# Redesigning a minibinder against a Lactobacillaceae helix-turn-helix protein

The target, a helix-turn-helix domain-containing protein from Lactobacillaceae: MKIQTLTKEEQRLISFLPAGAERPRSQSELAALLYGNASNENKRKVRKLVNQSILDGAPVGSLHRSYNAGYFLITNEDERLAALQTLRTQSSSLIKRADKLRRTALWTN

The starting binder: SDLELANKQMKAQAELSPLIKEFAKNGQPFLEEAYDLYEEMADIASLLIAEEYGSEGKDVKKIQDKALEKVIKDVDKAEEEREVLLKIAERYQ

Predicted complex (target, then binder):
């Protein structure tokens, strides 16, 4: 784990994340806190910042339930596995969406 | 495995790249959706690799960033070419 490699921006993100998965902070809320508003561009910046913080070793997880989507600090193994399952579900969903888009393009061309 | 899933996702992503370019050339309404999908897939693939293999996630991220840069350049070029062609067509109506 390389905590000392976290940037100031990553550290600021982490300061806004709740500990544990009970009340994850939404992408929109984090965009407003970090960048001033919840525009689509700022939400994209949050996603990229979260992704980079994870790659840099921060224990950040996500939940992608329709009612309670957001980011949190992982505090135990169950939460780590839940975050991993969210990544797996996102991957499978993205593959299905890509297949549908490709098939749609074949039908319209 | 998570590696198999990431590989399957990156293959689907690679197949999406030529569609994104075609959508940009033809001004089709799918361009923004396809582009957002490609970018999200790139991000998730590197996170899956990082979760199972740690530092290799950063290597995947670098490759994905270069691929995304190329897609952006291809889209920008296709959109510029489309705008030129539309102006020519408009002039000769």
């Amino acid at each position: 784990m390389k905590i000392q490699t976290l940037t100031k921006e990553e550290q600021r993100l982490i300061s806004f994340l709740p500990a544990g998965a009970e009340r994850p902070r939404s992408q929109s809320e984090l965009a407003a806190l970090l960048y001033g508003n919840a525009s689509n561009e700022n939400k994209r910046k949050v996603r990229k910042l979260v992704n980079q913080s994870i790659l840099d070793g921060a224990p950040v997880g996500s939940l992608h339930r329709s009612y309670n989507a957001g980011y949190f600090l992982i505090t135990n193994e169950d939460e780590r596995l839940a975050a991993l399952q969210t990544l797996r579900t996102q991957s499978s969903s993205l593959i299905k969406r890509a297949d549908k888009l490709r098939r749609t393009a074949l039908w319209t061309n | 495995s998570d590696l198999e899933l990431a590989n399957k996702q990156m293959k689907a992503q690679a197949e999406l790249s030529p569609l994104i370019k075609e959508f940009a050339k033809n001004g089709q309404p799918f361009l923004e959706e396809a582009y957002d999908l490609y970018e999200e897939m790139a991000d998730i693939a590197s996170l899956l690799i990082a979760e199972e293999y740690g530092s290799e996630g950063k290597d995947v991220k670098k490759i994905q960033d270069k691929a995304l840069e190329k897609v952006i350049k291809d889209v920008d070029k296709a959109e510029e070419e489309r705008e030129v062609l539309l102006k020519i067509a408009e002039r000769y109506q």

Nothing here was measured in a lab: every structure and outcome is a computer prediction.

## K8L, L37V, I44T and L47N

The binder's Lys8 lay against target Ile95, Leu37 against Leu94, Arg97 and Ala98, Ile44 against Gln90, Ser91 and Leu94, and Leu47 against Asn51, Ile54, Leu55 and Leu87. With these substitutions, it ended up a far weaker predicted binder than the start. No reliable complex emerged, perhaps because so much nonpolar surface was trimmed or made polar at once.

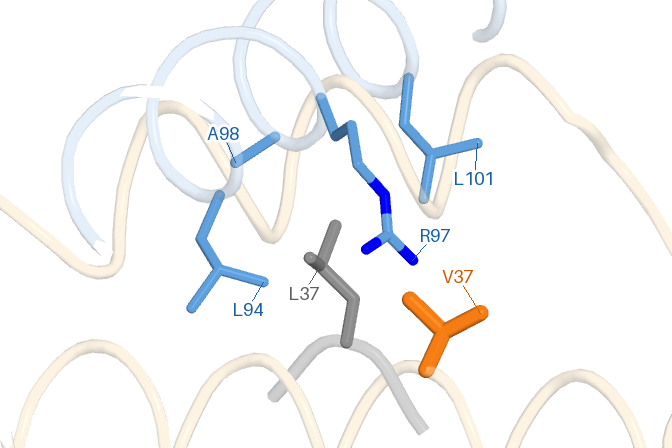
L37V overlaid on the earlier pose near target Leu94, Arg97 and Ala98, with the old side chain gray, the new one orange and target residues blue. Only one of the repeated predictions is pictured each time, with dashes for its possible hydrogen bonds; the discussion ignores those that don't recur across predictions.

## F30V, A50F and L68V

The binder's Phe30 touched target Leu101 and Thr104, Ala50 grazed Leu55, and Leu68 had no lasting contact. Together, the substitutions enhanced predicted affinity, making this the best design so far.

Val30 kept Leu101, Phe50 covered Ile54 and Leu55, and Val68 stayed off the interface. Binder Ala34 also reached target Leu101, though Lys58 lost its salt bridge to target Asp56. The added nonpolar packing may have helped, but no substitution was tested alone.

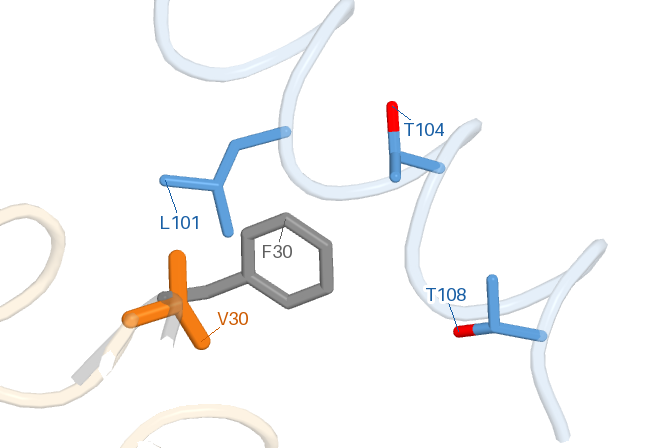
F30V beside target Leu101, Thr104 and Thr108.

## E15M, E40H, L47I and F50E

The binder's Glu15 and Glu40 formed salt bridges with target Arg102 and Arg97, respectively, while Leu47 and Phe50 shared Ile54 and Leu55. This design was predicted to badly underperform the best so far. Both bridges vanished, Ile47 held only Ile54, and Glu50 made no lasting contact. Uncovering the target's nonpolar patch probably contributed.

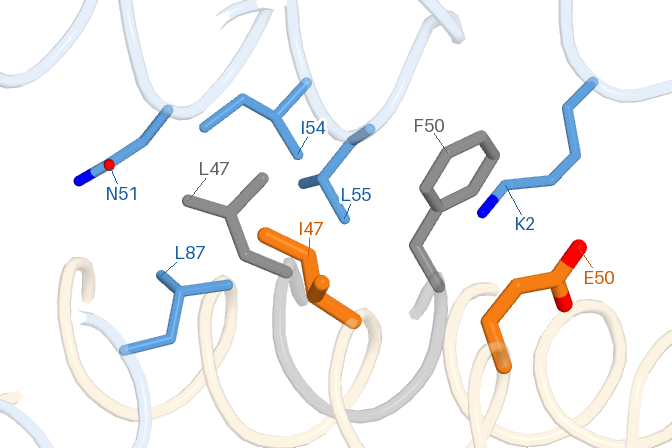
L47I and F50E near target Asn51, Ile54, Leu55 and Leu87.

## E15Q, L37F and L47M

Here the binder's Glu15 paired with target Arg102, Leu37 rested by Ala98, and Leu47 sat among Ile54, Leu55 and Leu87. The substitutions were predicted to be highly detrimental to binding. The complex was too uncertain to interpret, although glutamine cannot form a salt bridge, and the other replacements may have fitted poorly.

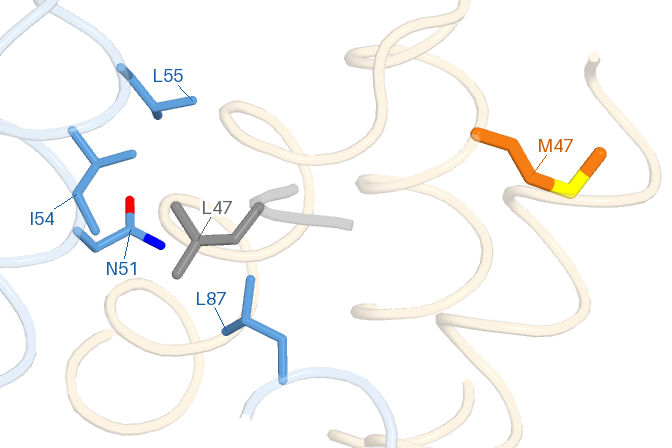
L47M overlaid on the earlier pose near target Ile54, Leu55 and Leu87.

## E40A, L48I and K61L

The binder's Glu40 bridged to target Arg97, Leu48 touched Leu87, and Lys61 leaned on Leu55. In the model, this design bound much more weakly than the best so far. Ile48 and Leu61 kept their partners, while Ala40 retained only Leu94. Farther away, binder Val30, Glu33 and Ala34 all left target Leu101, suggesting that this end of the second helix had shifted.

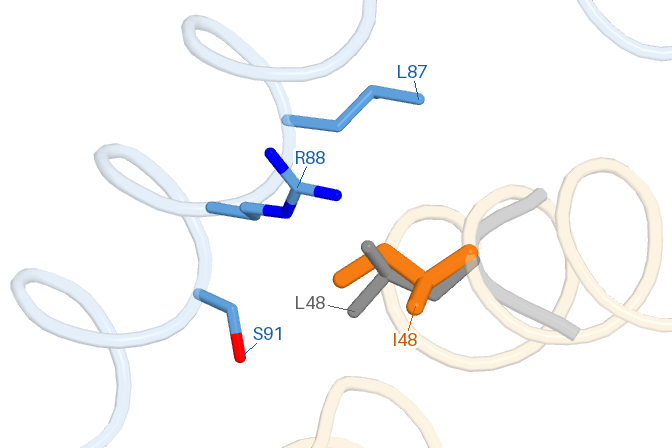
L48I beside target Leu87, Arg88 and Ser91.

## L5K, E39H, D43P and F50E

The binder's Leu5 touched target Arg88 and Ser91, Glu39 and Asp43 paired with the basic cluster of Arg44, Arg47 and Lys48, and Phe50 covered Ile54 and Leu55. The substitutions left a far weaker predicted binder, with no dependable pose. Removing acids opposite that cluster was a plausible cause, as was putting proline inside a helix.

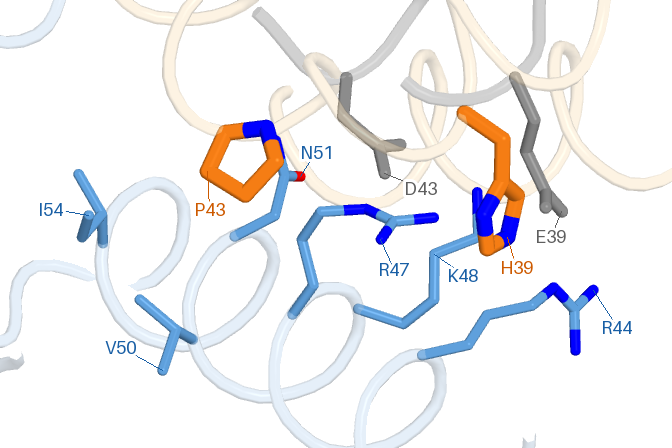
E39H and D43P overlaid on the earlier pose near target Arg44, Arg47 and Lys48.

## L5F, Q9M, E40L and F50L

The binder's Leu5 and Gln9 met target Ser91, Gln9 through a hydrogen bond, while Glu40 paired with Arg97 and Phe50 touched Ile54 and Leu55. This combination sharply reduced predicted affinity. No trustworthy structure was available to explain why, but a greasier interface was evidently not enough.

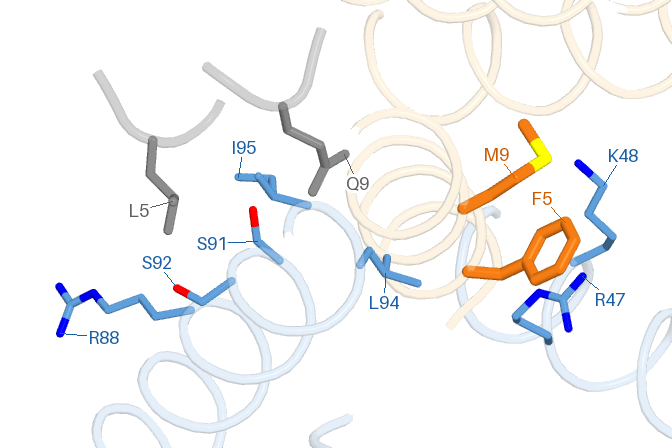
L5F and Q9M overlaid on the earlier pose near target Arg88, Ser91 and Ile95.

## Q9H, L37M, M41L and I44M

The binder's Gln9 hydrogen-bonded to target Ser91, and Leu37, Met41 and Ile44 surrounded Leu94. This design was predicted to underperform the best so far.

His9 still bonded to Ser91 and gained Leu94. However, Met37 and Met44 left Leu94, Leu41 lost Ala98, and binder Glu39 lost its bridge to target Arg47. Similar nonpolar side chains apparently differed enough in shape to disturb the fit.

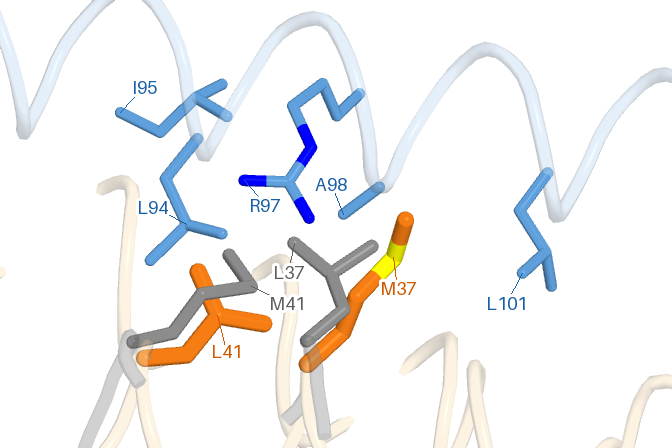
L37M and M41L near target Leu94, Arg97, Ala98 and Leu101.

## V30L, E39Q and K61Y

The binder's Val30 touched target Leu101, Glu39 bridged to Arg44, Arg47 and Lys48, and Lys61 lay on Leu55. Computationally, these substitutions were very damaging to binding.

Leu30 and Tyr61 kept their partners, but Gln39 merely brushed Arg44, and binder Phe23, Glu33 and Ala34 left target Leu101. A new bridge from binder Asp65 to target Lys48 apparently could not make up for those losses.

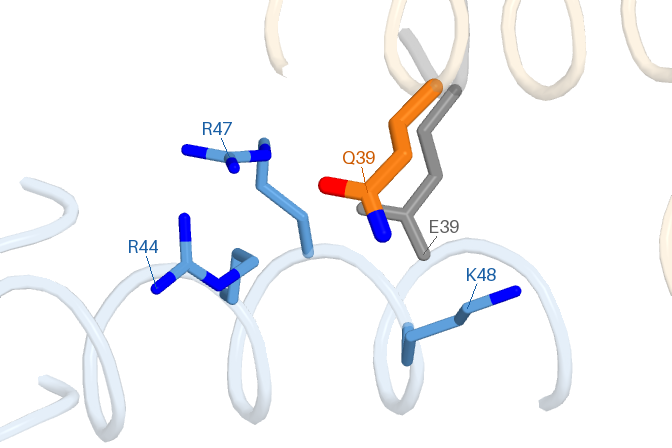
E39Q facing target Arg44, Arg47 and Lys48.

## Q9V, E40Y and D43N

The binder's Gln9 hydrogen-bonded to target Ser91, Glu40 bridged to Arg97, and Asp43 to Arg47 and Lys48. This design was predicted to bind about as strongly as the best so far, which stayed in place.

Val9 packed against Ser91 and Ile95, Tyr40 hydrogen-bonded to Gln90, and Asn43 made a backbone hydrogen bond with Asn51. Binder Glu32 and Asp36 gained bridges to target Arg44, so new polar contacts may have offset the lost ones.

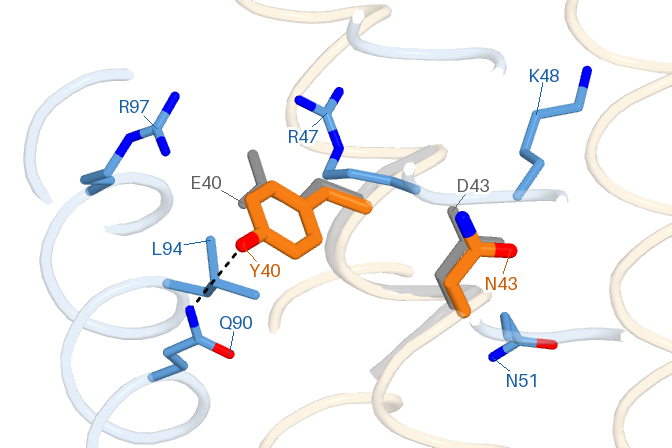
D43N and E40Y near target Arg47, Asn51, Gln90 and Arg97.

## Q9Y, A12L, L37F and L48I

The binder's Gln9 met target Ser91 and Ile95, Ala12 and Leu37 lay near Ala98, and Leu48 touched Leu87. The substitutions produced a much weaker predicted binder. Its placement was uncertain, but the larger side chains may have crowded the target helix.

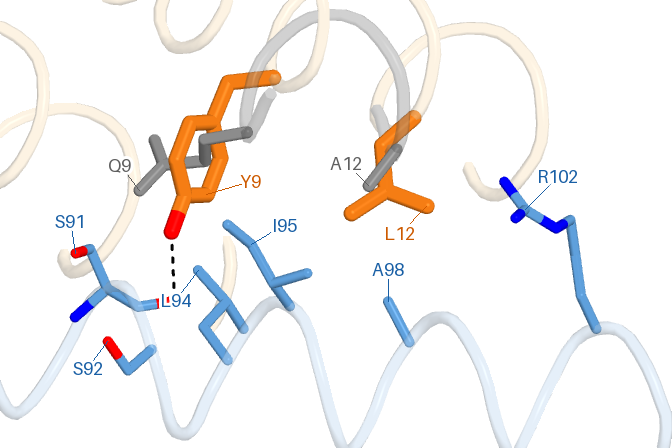
Q9Y and A12L near target Ser91, Ile95 and Ala98.

## D2E, F23L, L37E and D43E

The binder's Asp2 paired with target Arg88, Phe23 touched Leu101 and Ala105, Leu37 sat by Leu94 and Ala98, and Asp43 bridged to Arg47 and Lys48. Predicted affinity fell steeply with this set, and no credible pose remained. One suspect was Glu37, which would put a charge against largely nonpolar surface.

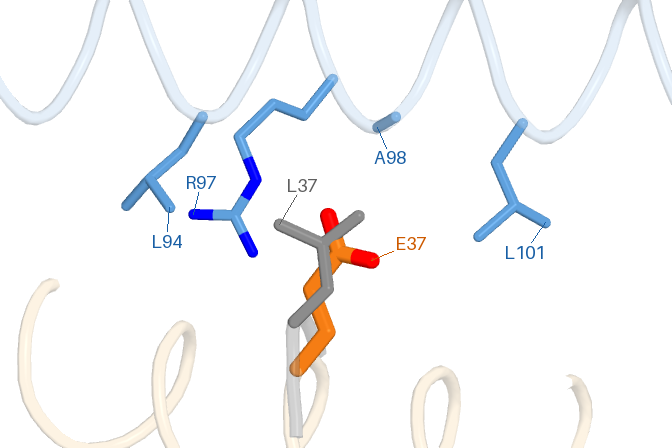
L37E overlaid on the earlier pose near target Leu94, Arg97 and Ala98.

## L37M, L48D, E51Y and K61T

The binder's Leu37, Leu48, Glu51 and Lys61 touched target Ala98, Leu87, Leu84 and Leu55, respectively. This design fell far short of the best so far in predicted binding. Without a reliable complex the cause stayed open, though burying aspartate against Leu87 would probably be costly.

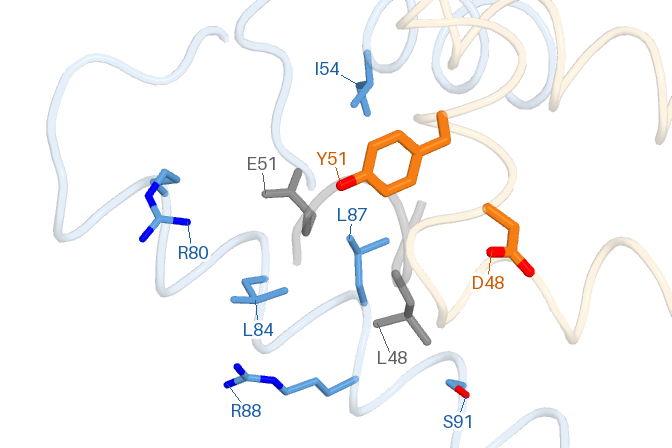
E51Y and L48D overlaid on the earlier pose near target Arg80, Leu84 and Leu87.

## A12E, Y35K and F50P

The binder's Ala12 and Tyr35 only grazed target Ala98 and Arg44, respectively, while Phe50 covered Ile54 and Leu55. These substitutions were expected to harm binding severely. The model found no convincing pose. Proline may have distorted the second helix, and Lys35 would bring positive charge toward Arg44.

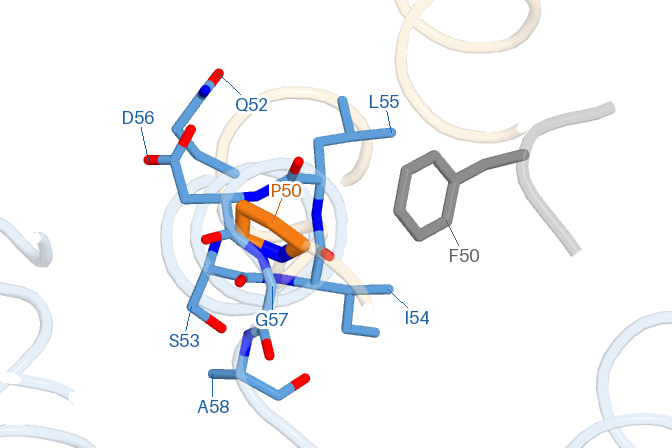
F50P overlaid on the earlier pose near target Ile54 and Leu55.

## L16M, F23M and K61E

The binder's Leu16 brushed target Leu101, Phe23 packed against Leu101 and Ala105, and Lys61 touched Leu55. The modelled design bound far more weakly than the best so far.

Met16 reached Ala98 and Glu61 kept Leu55, but Met23 only skimmed its partners. Binder Glu33 and Ala34 also left target Leu101, again suggesting that packing there mattered.

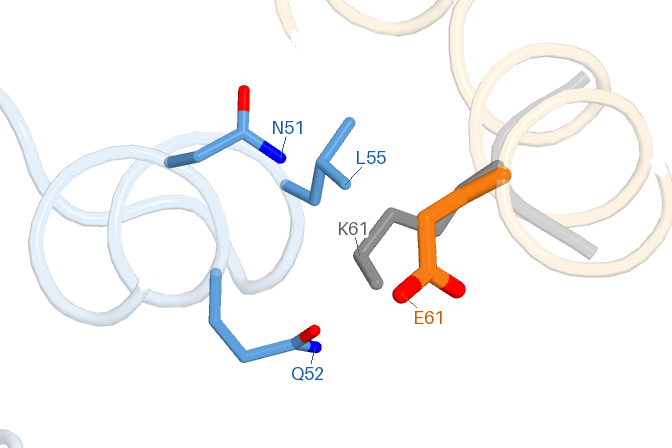
K61E near target Asn51, Gln52 and Leu55.

## D2Q, L37I, E40R and F50Q

The binder's Asp2 bridged to target Arg88, Leu37 touched Leu94, Arg97 and Ala98, Glu40 paired with Arg97, and Phe50 covered Ile54 and Leu55. With these substitutions it ended up a stronger predicted binder, and became the best design so far.

Both salt bridges disappeared. Ile37 kept Arg97 and Ala98, Gln50 kept Leu55, and Arg40 packed against Leu94 and Arg47 despite sharing the latter's charge. Elsewhere, binder Ser46 gained target Leu55 and Lys58 recovered its bridge to target Asp56. Those gains may have helped, but the contacts did not fully explain the result.

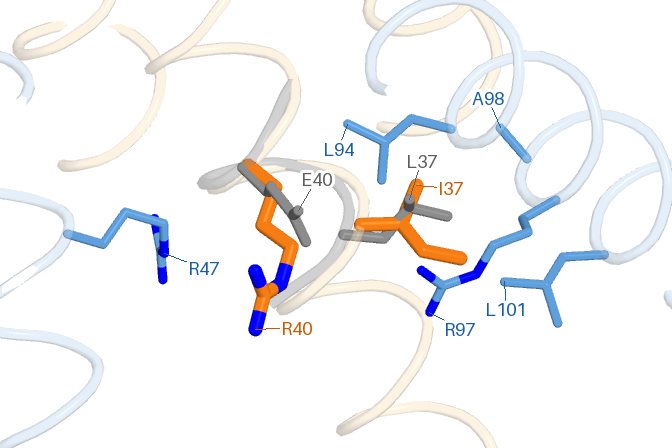
L37I and E40R near target Arg47, Leu94, Arg97 and Ala98.

## Q9M, I37L, E39L and D43A

The binder's Gln9 hydrogen-bonded to target Ser91, Ile37 touched Arg97 and Ala98, and Glu39 and Asp43 engaged the basic cluster. The combination greatly reduced predicted affinity, leaving no reliable pose. Losing both acids probably left binder Arg40 facing uncompensated positive charge.

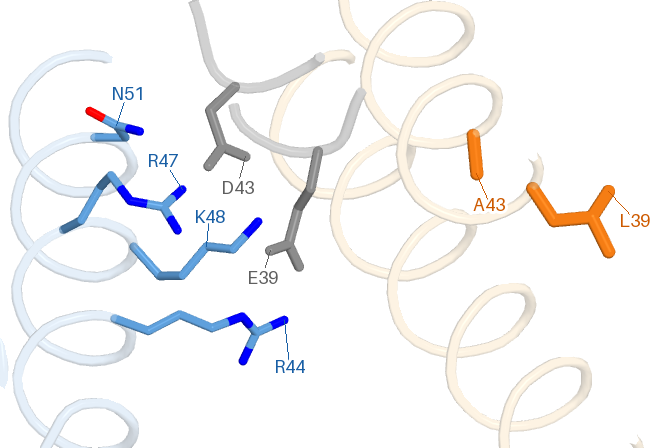
E39L and D43A overlaid on the earlier pose near target Arg44, Arg47 and Lys48.

## Q9L, Q13M, I44K and Q50F

The binder's Gln9 met target Ser91 and Ile95, Gln13 had no lasting contact, Ile44 touched Gln90 and Ser91, and Gln50 lay on Leu55. This design was predicted to trail the best so far by a wide margin. Its pose was unresolved, but lysine in the middle of the packed interface was a likely culprit.

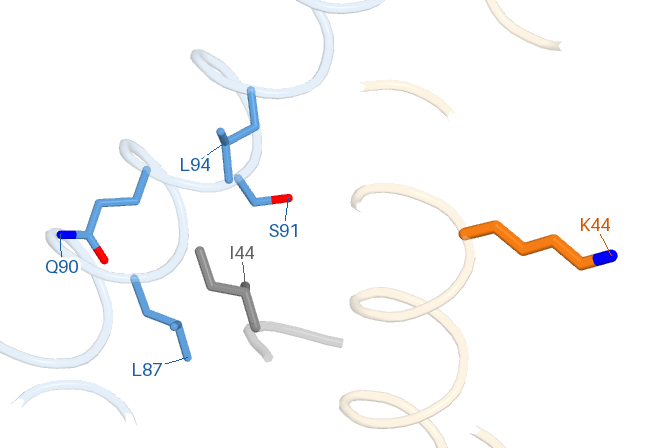
I44K overlaid on the earlier pose near target Leu87, Gln90, Ser91 and Leu94.

## What the target wants from a binder

The best design overall carried D2Q, F30V, L37I, E40R, A50Q and L68V. Its modelled interface was confident, and its predicted binding was far better than the start's.

Its sequence: SQLELANKQMKAQAELSPLIKEFAKNGQPVLEEAYDIYERMADIASLLIQEEYGSEGKDVKKIQDKAVEKVIKDVDKAEEEREVLLKIAERYQ

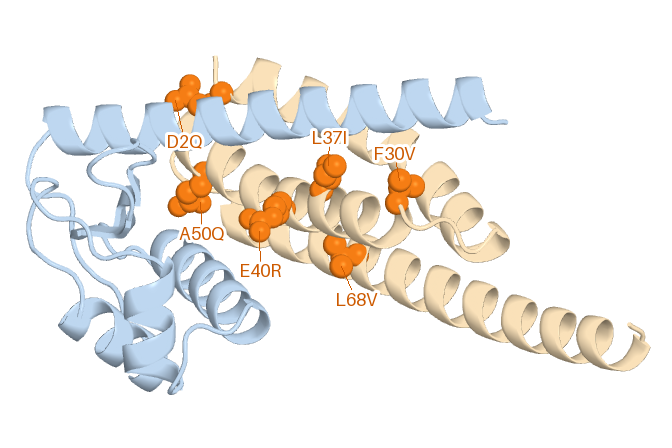
The final complex, with the target pale blue, the binder pale orange and side chains that differ from the start as orange spheres.

Substitutions always came in groups, so preferences at single positions remain inferences. The predictions favor a nonpolar stripe along the binder's second helix: isoleucine or leucine at 37 and Met41 by target Ala98, Ile44 by Ser91, and Leu47 and Leu48 by Leu87, with Leu47 also covering Ile54 and Leu55. They also favor keeping binder Phe23 against target Ala105, Ala34 against Leu101, and Lys61 against Leu55.

Beside that stripe, the predictions favor acids facing target Arg44, Arg47 and Lys48, especially binder Glu39, while Asp43 could give way to asparagine in one combination. Binder Glu15 opposite target Arg102 also looks worth keeping. There was more freedom at binder position 9 (glutamine or valine), 40 (glutamate, tyrosine or arginine) and 50 (phenylalanine or glutamine).

They argue against proline in the second helix, charged or bulky aromatic residues within the stripe, and removing both acids opposite the basic cluster. Even conservative replacements of binder Leu47 or Leu48 appeared only in designs with much weaker predicted binding.